Engineer: An arginine juts from a helix of our target, a PqqD family protein from Alphaproteobacteria, with acidic residues all around it. The binder facing it is an antibody Fv.

Target: MTAPSFAPDTRLTQTVGVVAAEMDGETVMMDIDKGVYFAITGTGSQIWAAMDSPATLEEIVAELRREFDTSDVEDLERTVAEFVDKLLSNGLVTAAN

Starting design: VH: DVQLQESGPSLVKPSQTLSLTCSVTGDLITFGALSWIRKFPGNRLEYMGYVDNNDNTYYNPSLKSRISITRDTSKNQYYLDLNSVTTEDTATYYCANGSLEYWGQGTLVTVSA VL: DIVLTQSPATLSVTPGNSVSLSCRASQSISFFLHWYQQKSHESPRLLIKYAETLLSGIPSRFSGSGSGTDFTLSINSVETEDFGMYFCQQAYSSPPTFGGGTKLEIK

This is the structural model for those sequences.
Amino acid sequence: MTAPSFAPDTRLTQTVGVVAAEMDGETVMMDIDKGVYFAITGTGSQIWAAMDSPATLEEIVAELRREFDTSDVEDLERTVAEFVDKLLSNGLVTAAN
Amino acid sequence: DVQLQESGPSLVKPSQTLSLTCSVTGDLITFGALSWIRKFPGNRLEYMGYVDNNDNTYYNPSLKSRISITRDTSKNQYYLDLNSVTTEDTATYYCANGSLEYWGQGTLVTVSA
Amino acid sequence: DIVLTQSPATLSVTPGNSVSLSCRASQSISFFLHWYQQKSHESPRLLIKYAETLLSGIPSRFSGSGSGTDFTLSINSVETEDFGMYFCQQAYSSPPTFGGGTKLEIK
Repeated sequence: MTAPSFAPDTRLTQTVGVVAAEMDGETVMMDIDKGVYFAITGTGSQIWAAMDSPATLEEIVAELRREFDTSDVEDLERTVAEFVDKLLSNGLVTAAN
Repeated sequence: DVQLQESGPSLVKPSQTLSLTCSVTGDLITFGALSWIRKFPGNRLEYMGYVDNNDNTYYNPSLKSRISITRDTSKNQYYLDLNSVTTEDTATYYCANGSLEYWGQGTLVTVSA
Repeated sequence: DIVLTQSPATLSVTPGNSVSLSCRASQSISFFLHWYQQKSHESPRLLIKYAETLLSGIPSRFSGSGSGTDFTLSINSVETEDFGMYFCQQAYSSPPTFGGGTKLEIK
């Protein structure tokens, strides 16, 4: 099912071992294994939260669509895909089992 | 920065198992997927498969019965085993992260009697 | 499997001129197309993700466009370090596949 880095039908979920808290409109995350902090805001927090349960790109975009109802759907989908790539590269999300 | 380096034999006999190691150094790799890609003579690239942080694997169907990708997180090492090789498996083998942004230097493996 | 056809196979150019490299998919892959450069004796280098997104550290003379089946990598004012192979790769469906490459060489 899962493709090399990220495909539209890949199911993605928050990495086990990453803890998070909401602070002043930010999501602050700690990678327990590395002892480092990450902070994200706005739409990025919503994207990360959407993967609390396994989700595909399409499902994540569907949750966000009303906030970008005047935007090109492809532009929204690409923006989400790019942000998910950053989450993957920092180990904050993984492919779902 | 993340650095990847392939190691293993450069010559393997037909019918044997090709075994390679990817060693990863740097700050980010403990939570990512690790992919194997090979480049045949004539510049054809083939995606072989990956292993991720949950030990989920993906294998290209062209290789499914012959390939195994595993990892040892305590050593930051990832392993490729390709069984029953033939001369058609002669290629330069690369490891890369899941997004194929960071690549090793590649190692040429020749399969010859 | 999705086939990516790159054209031309070889493109000869004088430094300073601009070029466009084509990648055509056997079916729609939306924007899930990436571009790589590979110079002699080096590993592939990711240039562009998702058809048009330039990676950090890649010179702005590189750009990508397209969606669906037809994609283009453009290099404005080619420099001598740009010569080498260019590959497209689809991330739309498994297995991921690569194009056959375009060789960019000095004229």

Analyst: That is R78. Numbering runs sequentially along each chain; H: and L: mark the binder's heavy and light chains, and target residues have no prefix. Every structure and shift in binding here is computed, not measured.

At the start, L:F31, L:Y50 and L:E52 surround R78, and L:K49 forms a salt bridge with D85. H:Y47 and H:Y50 meet the target's N-terminal loop.

Engineer: Might the H:I29T variant bind more poorly?

Analyst: No; predicted binding is similar. In CDR-H1, isoleucine grazes K34, whereas the smaller, polar threonine rests against V36. The trade brings no clear advantage, so the starting design remains the current lead.

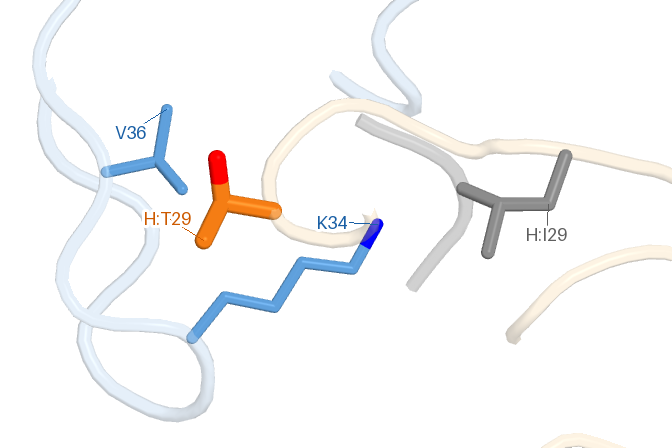
H:I29T near K34 and V36, with the old binder laid onto the new pose, the old side chain gray, the new one orange and target residues blue. These views use one predicted model apiece and draw its polar contacts as dashes; the text counts only contacts that most of the models share.

Engineer: How would L:F31Y alter the interaction?

Analyst: It is predicted to weaken it greatly. This CDR-L1 phenylalanine lies against E74, E77 and R78. An added hydroxyl may crowd that surface, but the variant cannot be placed reliably, so the cause is uncertain.

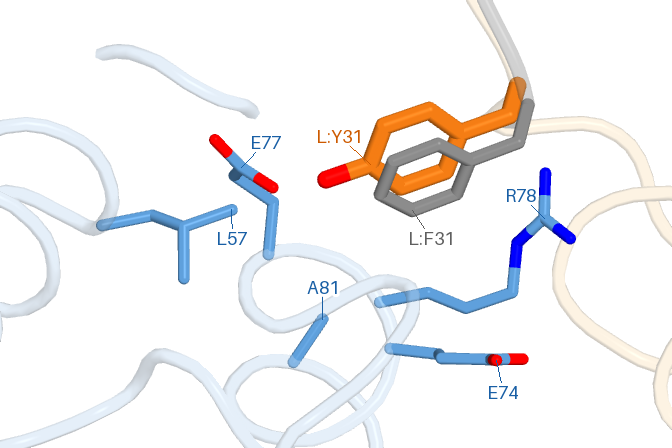
L:F31Y with L57, E74, E77, R78 and A81.

Engineer: What's the verdict on H:N53G?

Analyst: Indifferent: no real difference in predicted binding. The CDR-H2 asparagine only brushes T94, and glycine makes no lasting contact. The binder shifts and H:Y50 stops packing against T2, apparently at little cost.

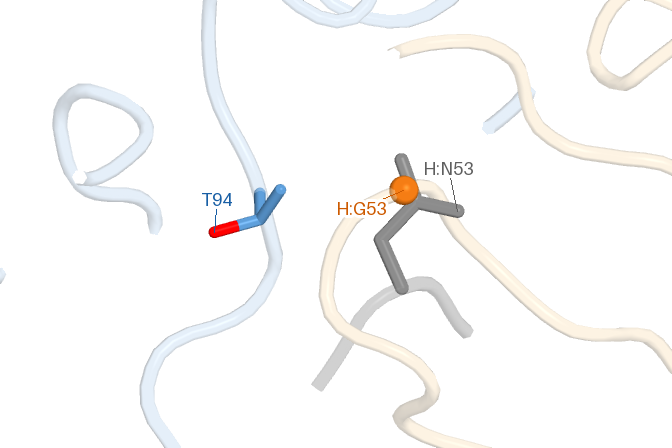
H:N53G beside T94.

Engineer: How does L:F31N with L:Y50F compare with the current lead?

Analyst: It falls far short in predicted affinity, with no dependable binding geometry. L:Y50, in CDR-L2, lies along R78, A81, E82 and D85, and phenylalanine lacks the hydroxyl that bonds to D85. Asparagine meanwhile removes the L:F31 ring from the same helix. Either loss, or both, could be responsible.

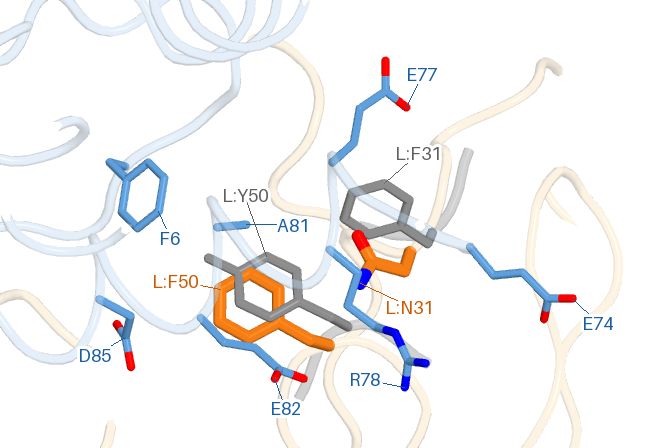
L:F31N and L:Y50F with E74, E77, R78, A81, E82 and D85.

Engineer: Should we expect poorer binding from H:N54I?

Analyst: No; it should be about the same. This CDR-H2 asparagine skims T94 and A95, and isoleucine skims only A95, while H:Y50 loses its packing against P4. The hydrophobic side chain seems to find little to bury itself against.

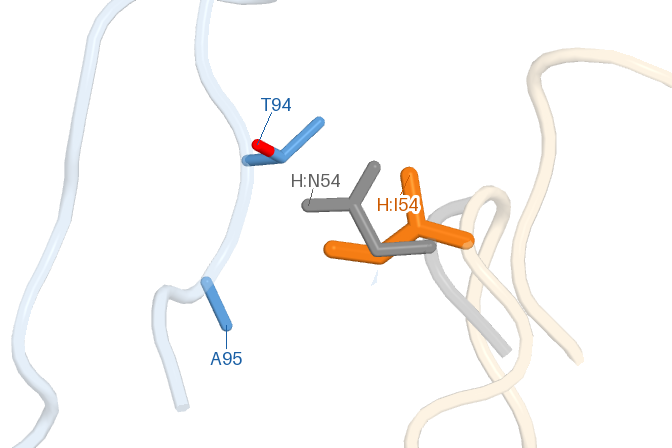
H:N54I beside T94 and A95.

Engineer: What would H:L28W do to the interaction?

Analyst: Little, according to the prediction. Leucine and tryptophan both make only glancing contact with K34, which suggests this CDR-H1 position is too peripheral for a large ring to help.

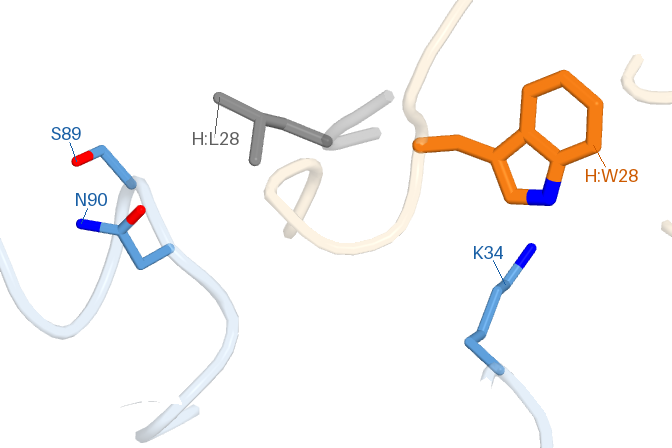
H:L28W with K34, S89 and N90.

Engineer: What's the verdict on H:F31T together with L:E52D?

Analyst: Unfavorable: weaker predicted binding. In CDR-L2, aspartate keeps the salt bridge to R78, but its charge sits near E82, whereas glutamate's sits near D75. That repulsion may cost more. In CDR-H1, threonine swaps a faint contact with G91 for one with S89. H:I29 also gains packing against K34, while H:Y50 loses it against T2. This pair alone cannot assign the blame.

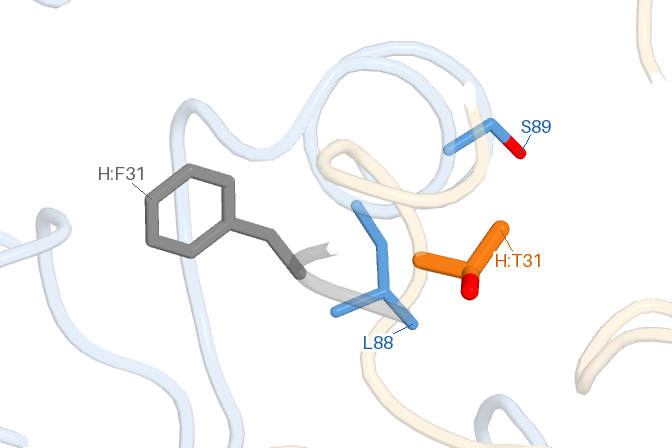
H:F31T near L88 and S89, with the old binder laid onto the new pose.

Engineer: How does H:F31M alone measure up to the current lead?

Analyst: It matches it closely in predicted affinity. Methionine also trades a light touch on G91 for one on S89. The ring seems dispensable, which casts some suspicion on L:E52D in the previous pair, though threonine may behave differently from methionine.

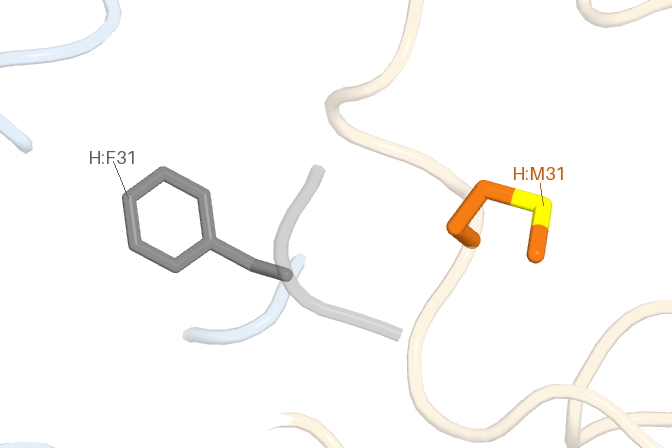
H:F31M, with the old binder laid onto the new pose and no target residue near enough to draw.

Engineer: Might L:Y50P bind more poorly?

Analyst: Yes, much poorer binding is expected, and no trustworthy pose emerges. Proline cannot reproduce tyrosine's broad contact with the helix or its hydrogen bond to D85. It may also distort the backbone that bonds to R78.

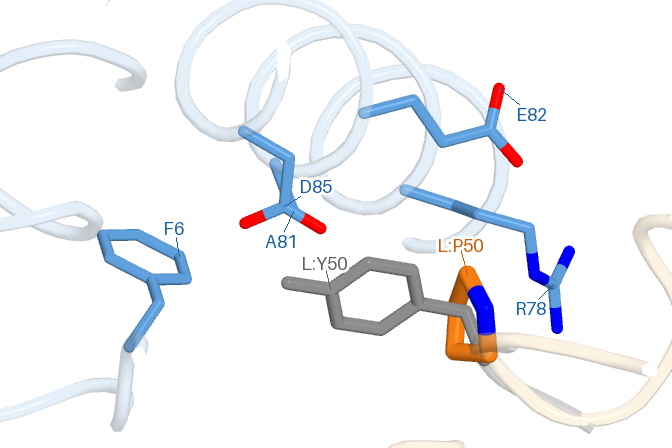
L:Y50P laid onto the earlier design's pose, with F6, R78, A81, E82 and D85.

Engineer: How would L:F32L affect the interaction?

Analyst: It would weaken it sharply, the prediction says. This CDR-L1 ring rests against P8 and L57. Leucine is also hydrophobic but may lack the reach and flat face to span them; the variant's placement is too uncertain to tell.

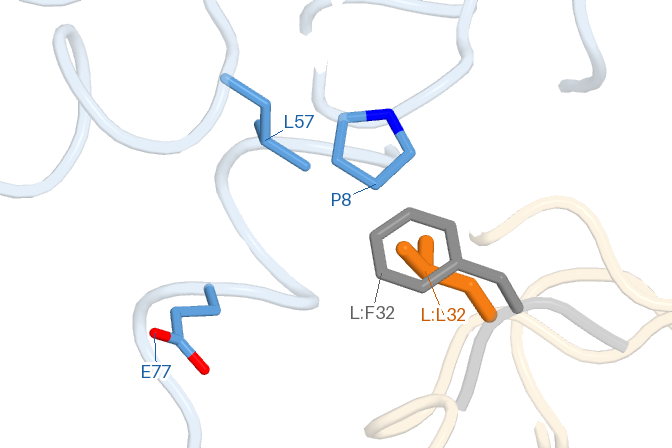
L:F32L with P8, L57 and E77.

Engineer: What's the verdict on H:D52G plus L:Y50E?

Analyst: Strongly unfavorable: far weaker predicted binding, with no settled pose. H:D52, in CDR-H2, hardly reaches A95, while L:Y50E replaces a well-packed ring with a negative charge near E82 and D85. That looks the likelier cause, though glycine could also loosen its loop.

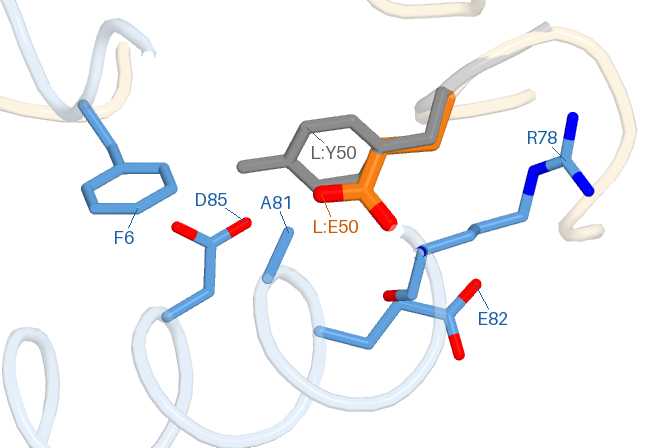
L:Y50E laid onto the earlier design's pose, with F6, R78, A81, E82 and D85.

Engineer: How does L:F32Y compare with the current lead, still our starting design?

Analyst: It outperforms it in predicted affinity and becomes the current lead. Tyrosine keeps P8 and exchanges L57 for packing and a hydrogen bond with E77. Elsewhere, H:I29 gains packing and a backbone hydrogen bond with K34, and H:Y58 meets T2. Taken with the leucine result, this suggests the position needs a ring and has room for a hydroxyl.

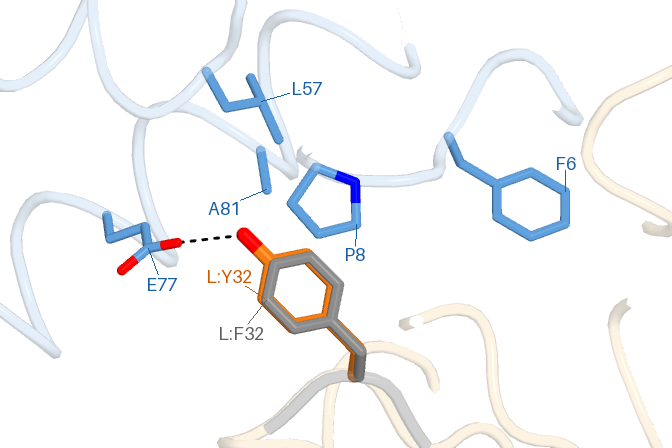
L:F32Y with F6, P8, L57, E77 and A81.

Engineer: Might adding L:A91T and L:Y92H make binding poorer?

Analyst: No; it is expected to bind better, and both changes carry forward. In CDR-L3, threonine sits against F6 as alanine does, while histidine gives up tyrosine's packing against P8 and merely grazes A7 and P8. L:F31 gains A81, but the hydrogen bonds from H:I29 to K34 and L:Y50 to D85 disappear. These contacts don't readily explain the gain, and neither change can be credited alone.

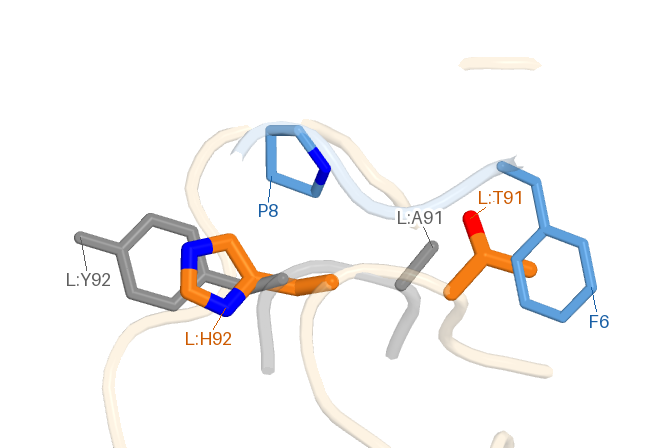
L:A91T and L:Y92H with F6 and P8.

Engineer: What would H:G32N do to the interaction?

Analyst: It is predicted to weaken it. In the current lead, this CDR-H1 glycine bonds backbone to backbone with S89; asparagine only brushes S89 and N90. The binder shifts, parting H:I29 from V36 and H:Y47 from F6, and breaking H:Y50's hydrogen bond to S5. Having no side chain probably lets glycine approach closely.

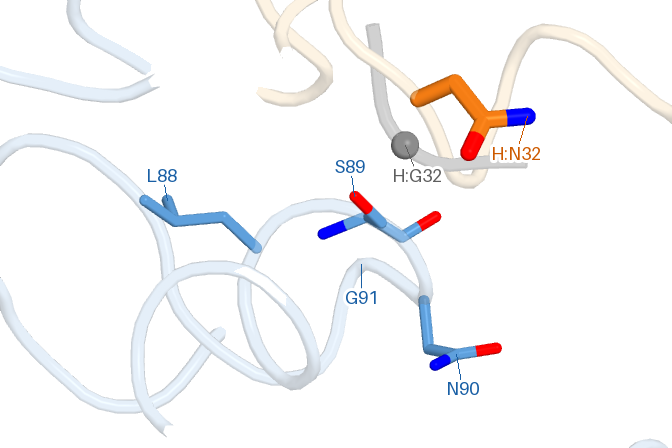
H:G32N with L88, S89, N90 and G91.

Engineer: And the verdict on H:D52N?

Analyst: Unfavorable: binding is modelled as weaker. Aspartate now hydrogen-bonds to T94; asparagine keeps that bond and adds one to A95's backbone. H:F31 gains S89 and L:Y50 regains its bond to D85, but H:I29 leaves V36 and L:S94 leaves P4. Lost packing may outweigh the new bonds, though the contacts don't settle it.

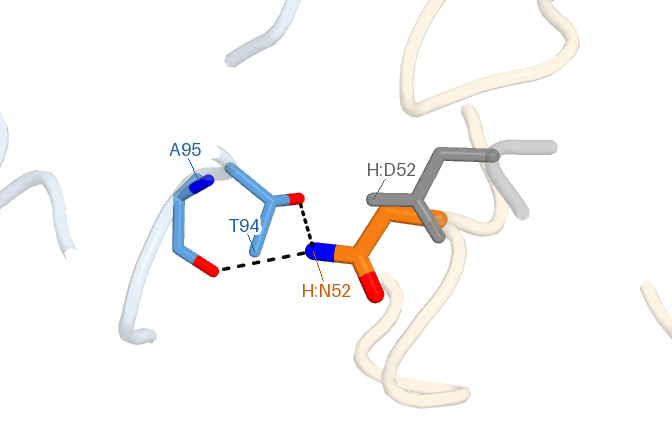
H:D52N beside T94 and A95.

Engineer: Where does H:N54R with L:S94T stand against the current lead?

Analyst: It falls short in predicted affinity. H:N54 now nestles against T94, whereas the long arginine only skims T94 and V16. In CDR-L3, threonine loses serine's contact with P4. The pose moves: H:F31 gains D33 and K34 and L:Y50 bonds to D85, but heavy-chain contacts with V36, F6 and P4 are lost. A looser hold on the N-terminal loop may be the cost, and either change could cause it.

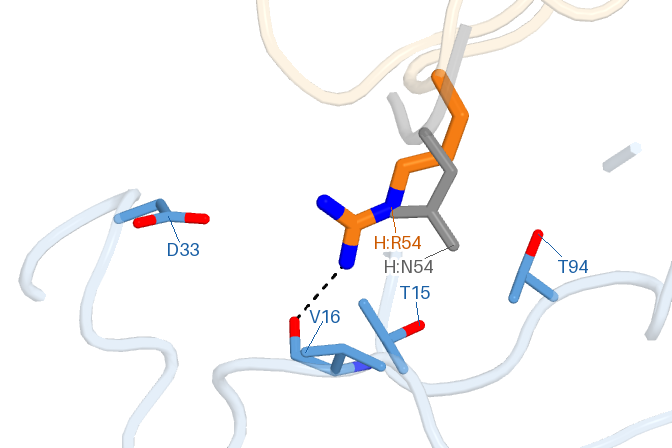
H:N54R with T15, V16, D33 and T94.

Engineer: Might H:Y50L bind more poorly?

Analyst: No; it is predicted to bind better and becomes the current lead. This CDR-H2 tyrosine lies against P4, S5 and F6 and hydrogen-bonds to S5's backbone. Leucine keeps only P4 and F6, and L:S94 loses P4. However, H:N56 and H:Y58 now press against M1, and H:T57 bonds to it backbone to backbone. The smaller side chain plausibly lets the target's N-terminus settle along CDR-H2.

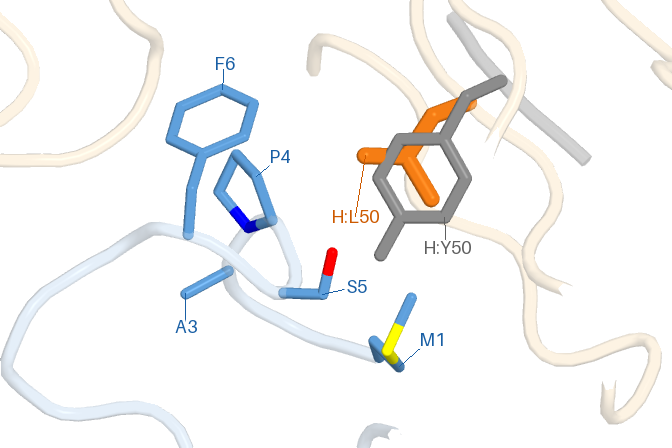
H:Y50L with M1, A3, P4, S5 and F6.

Engineer: Which design comes out best overall?

Analyst: The one carrying L:F32Y, L:A91T, L:Y92H and H:Y50L. It is predicted to bind far better than the start, with a confidently modelled interface.

Final design: VH: DVQLQESGPSLVKPSQTLSLTCSVTGDLITFGALSWIRKFPGNRLEYMGLVDNNDNTYYNPSLKSRISITRDTSKNQYYLDLNSVTTEDTATYYCANGSLEYWGQGTLVTVSA VL: DIVLTQSPATLSVTPGNSVSLSCRASQSISFYLHWYQQKSHESPRLLIKYAETLLSGIPSRFSGSGSGTDFTLSINSVETEDFGMYFCQQTHSSPPTFGGGTKLEIK

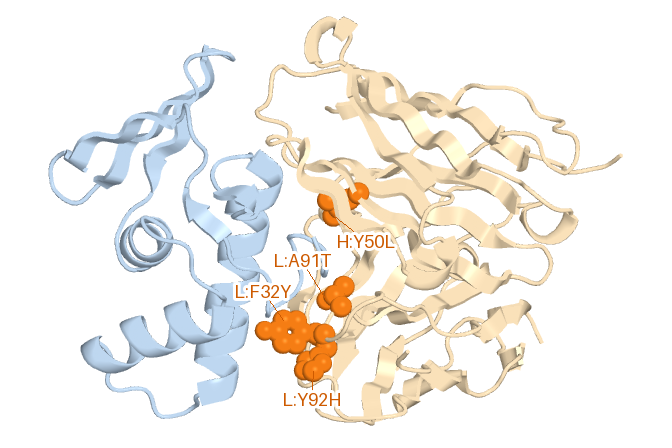
The final complex, with the target pale blue, the binder pale orange and side chains that differ from the start as orange spheres.

Engineer: So what does this target want from a binder?

Analyst: Around the R78 helix, the predictions favor aromatic rings: phenylalanine at L:31 and tyrosine at L:50. They also favor tyrosine at L:32, which ends up against P8 and L57, without its earlier bond to E77. Polar partners surround these rings, pairing L:E52 with R78, L:K49 with D85, L:T53 with E82 and L:S67 with E74.

At the N-terminal loop, they favor compact packing around P4 and F6, with leucine at H:50 alongside H:Y47, L:T91 and L:P96, and H:Y58 covering M1 through P4. Glycine at H:32 and aspartate at H:52 are both preferred to asparagine.

They argue against removing the rings at L:31, L:32 or L:50, adding a hydroxyl at L:31, and, more tentatively, bringing negative charge toward E82. Single changes at lightly touching heavy-chain positions offer little, and extra hydrogen bonds need not improve predicted binding when packing is lost.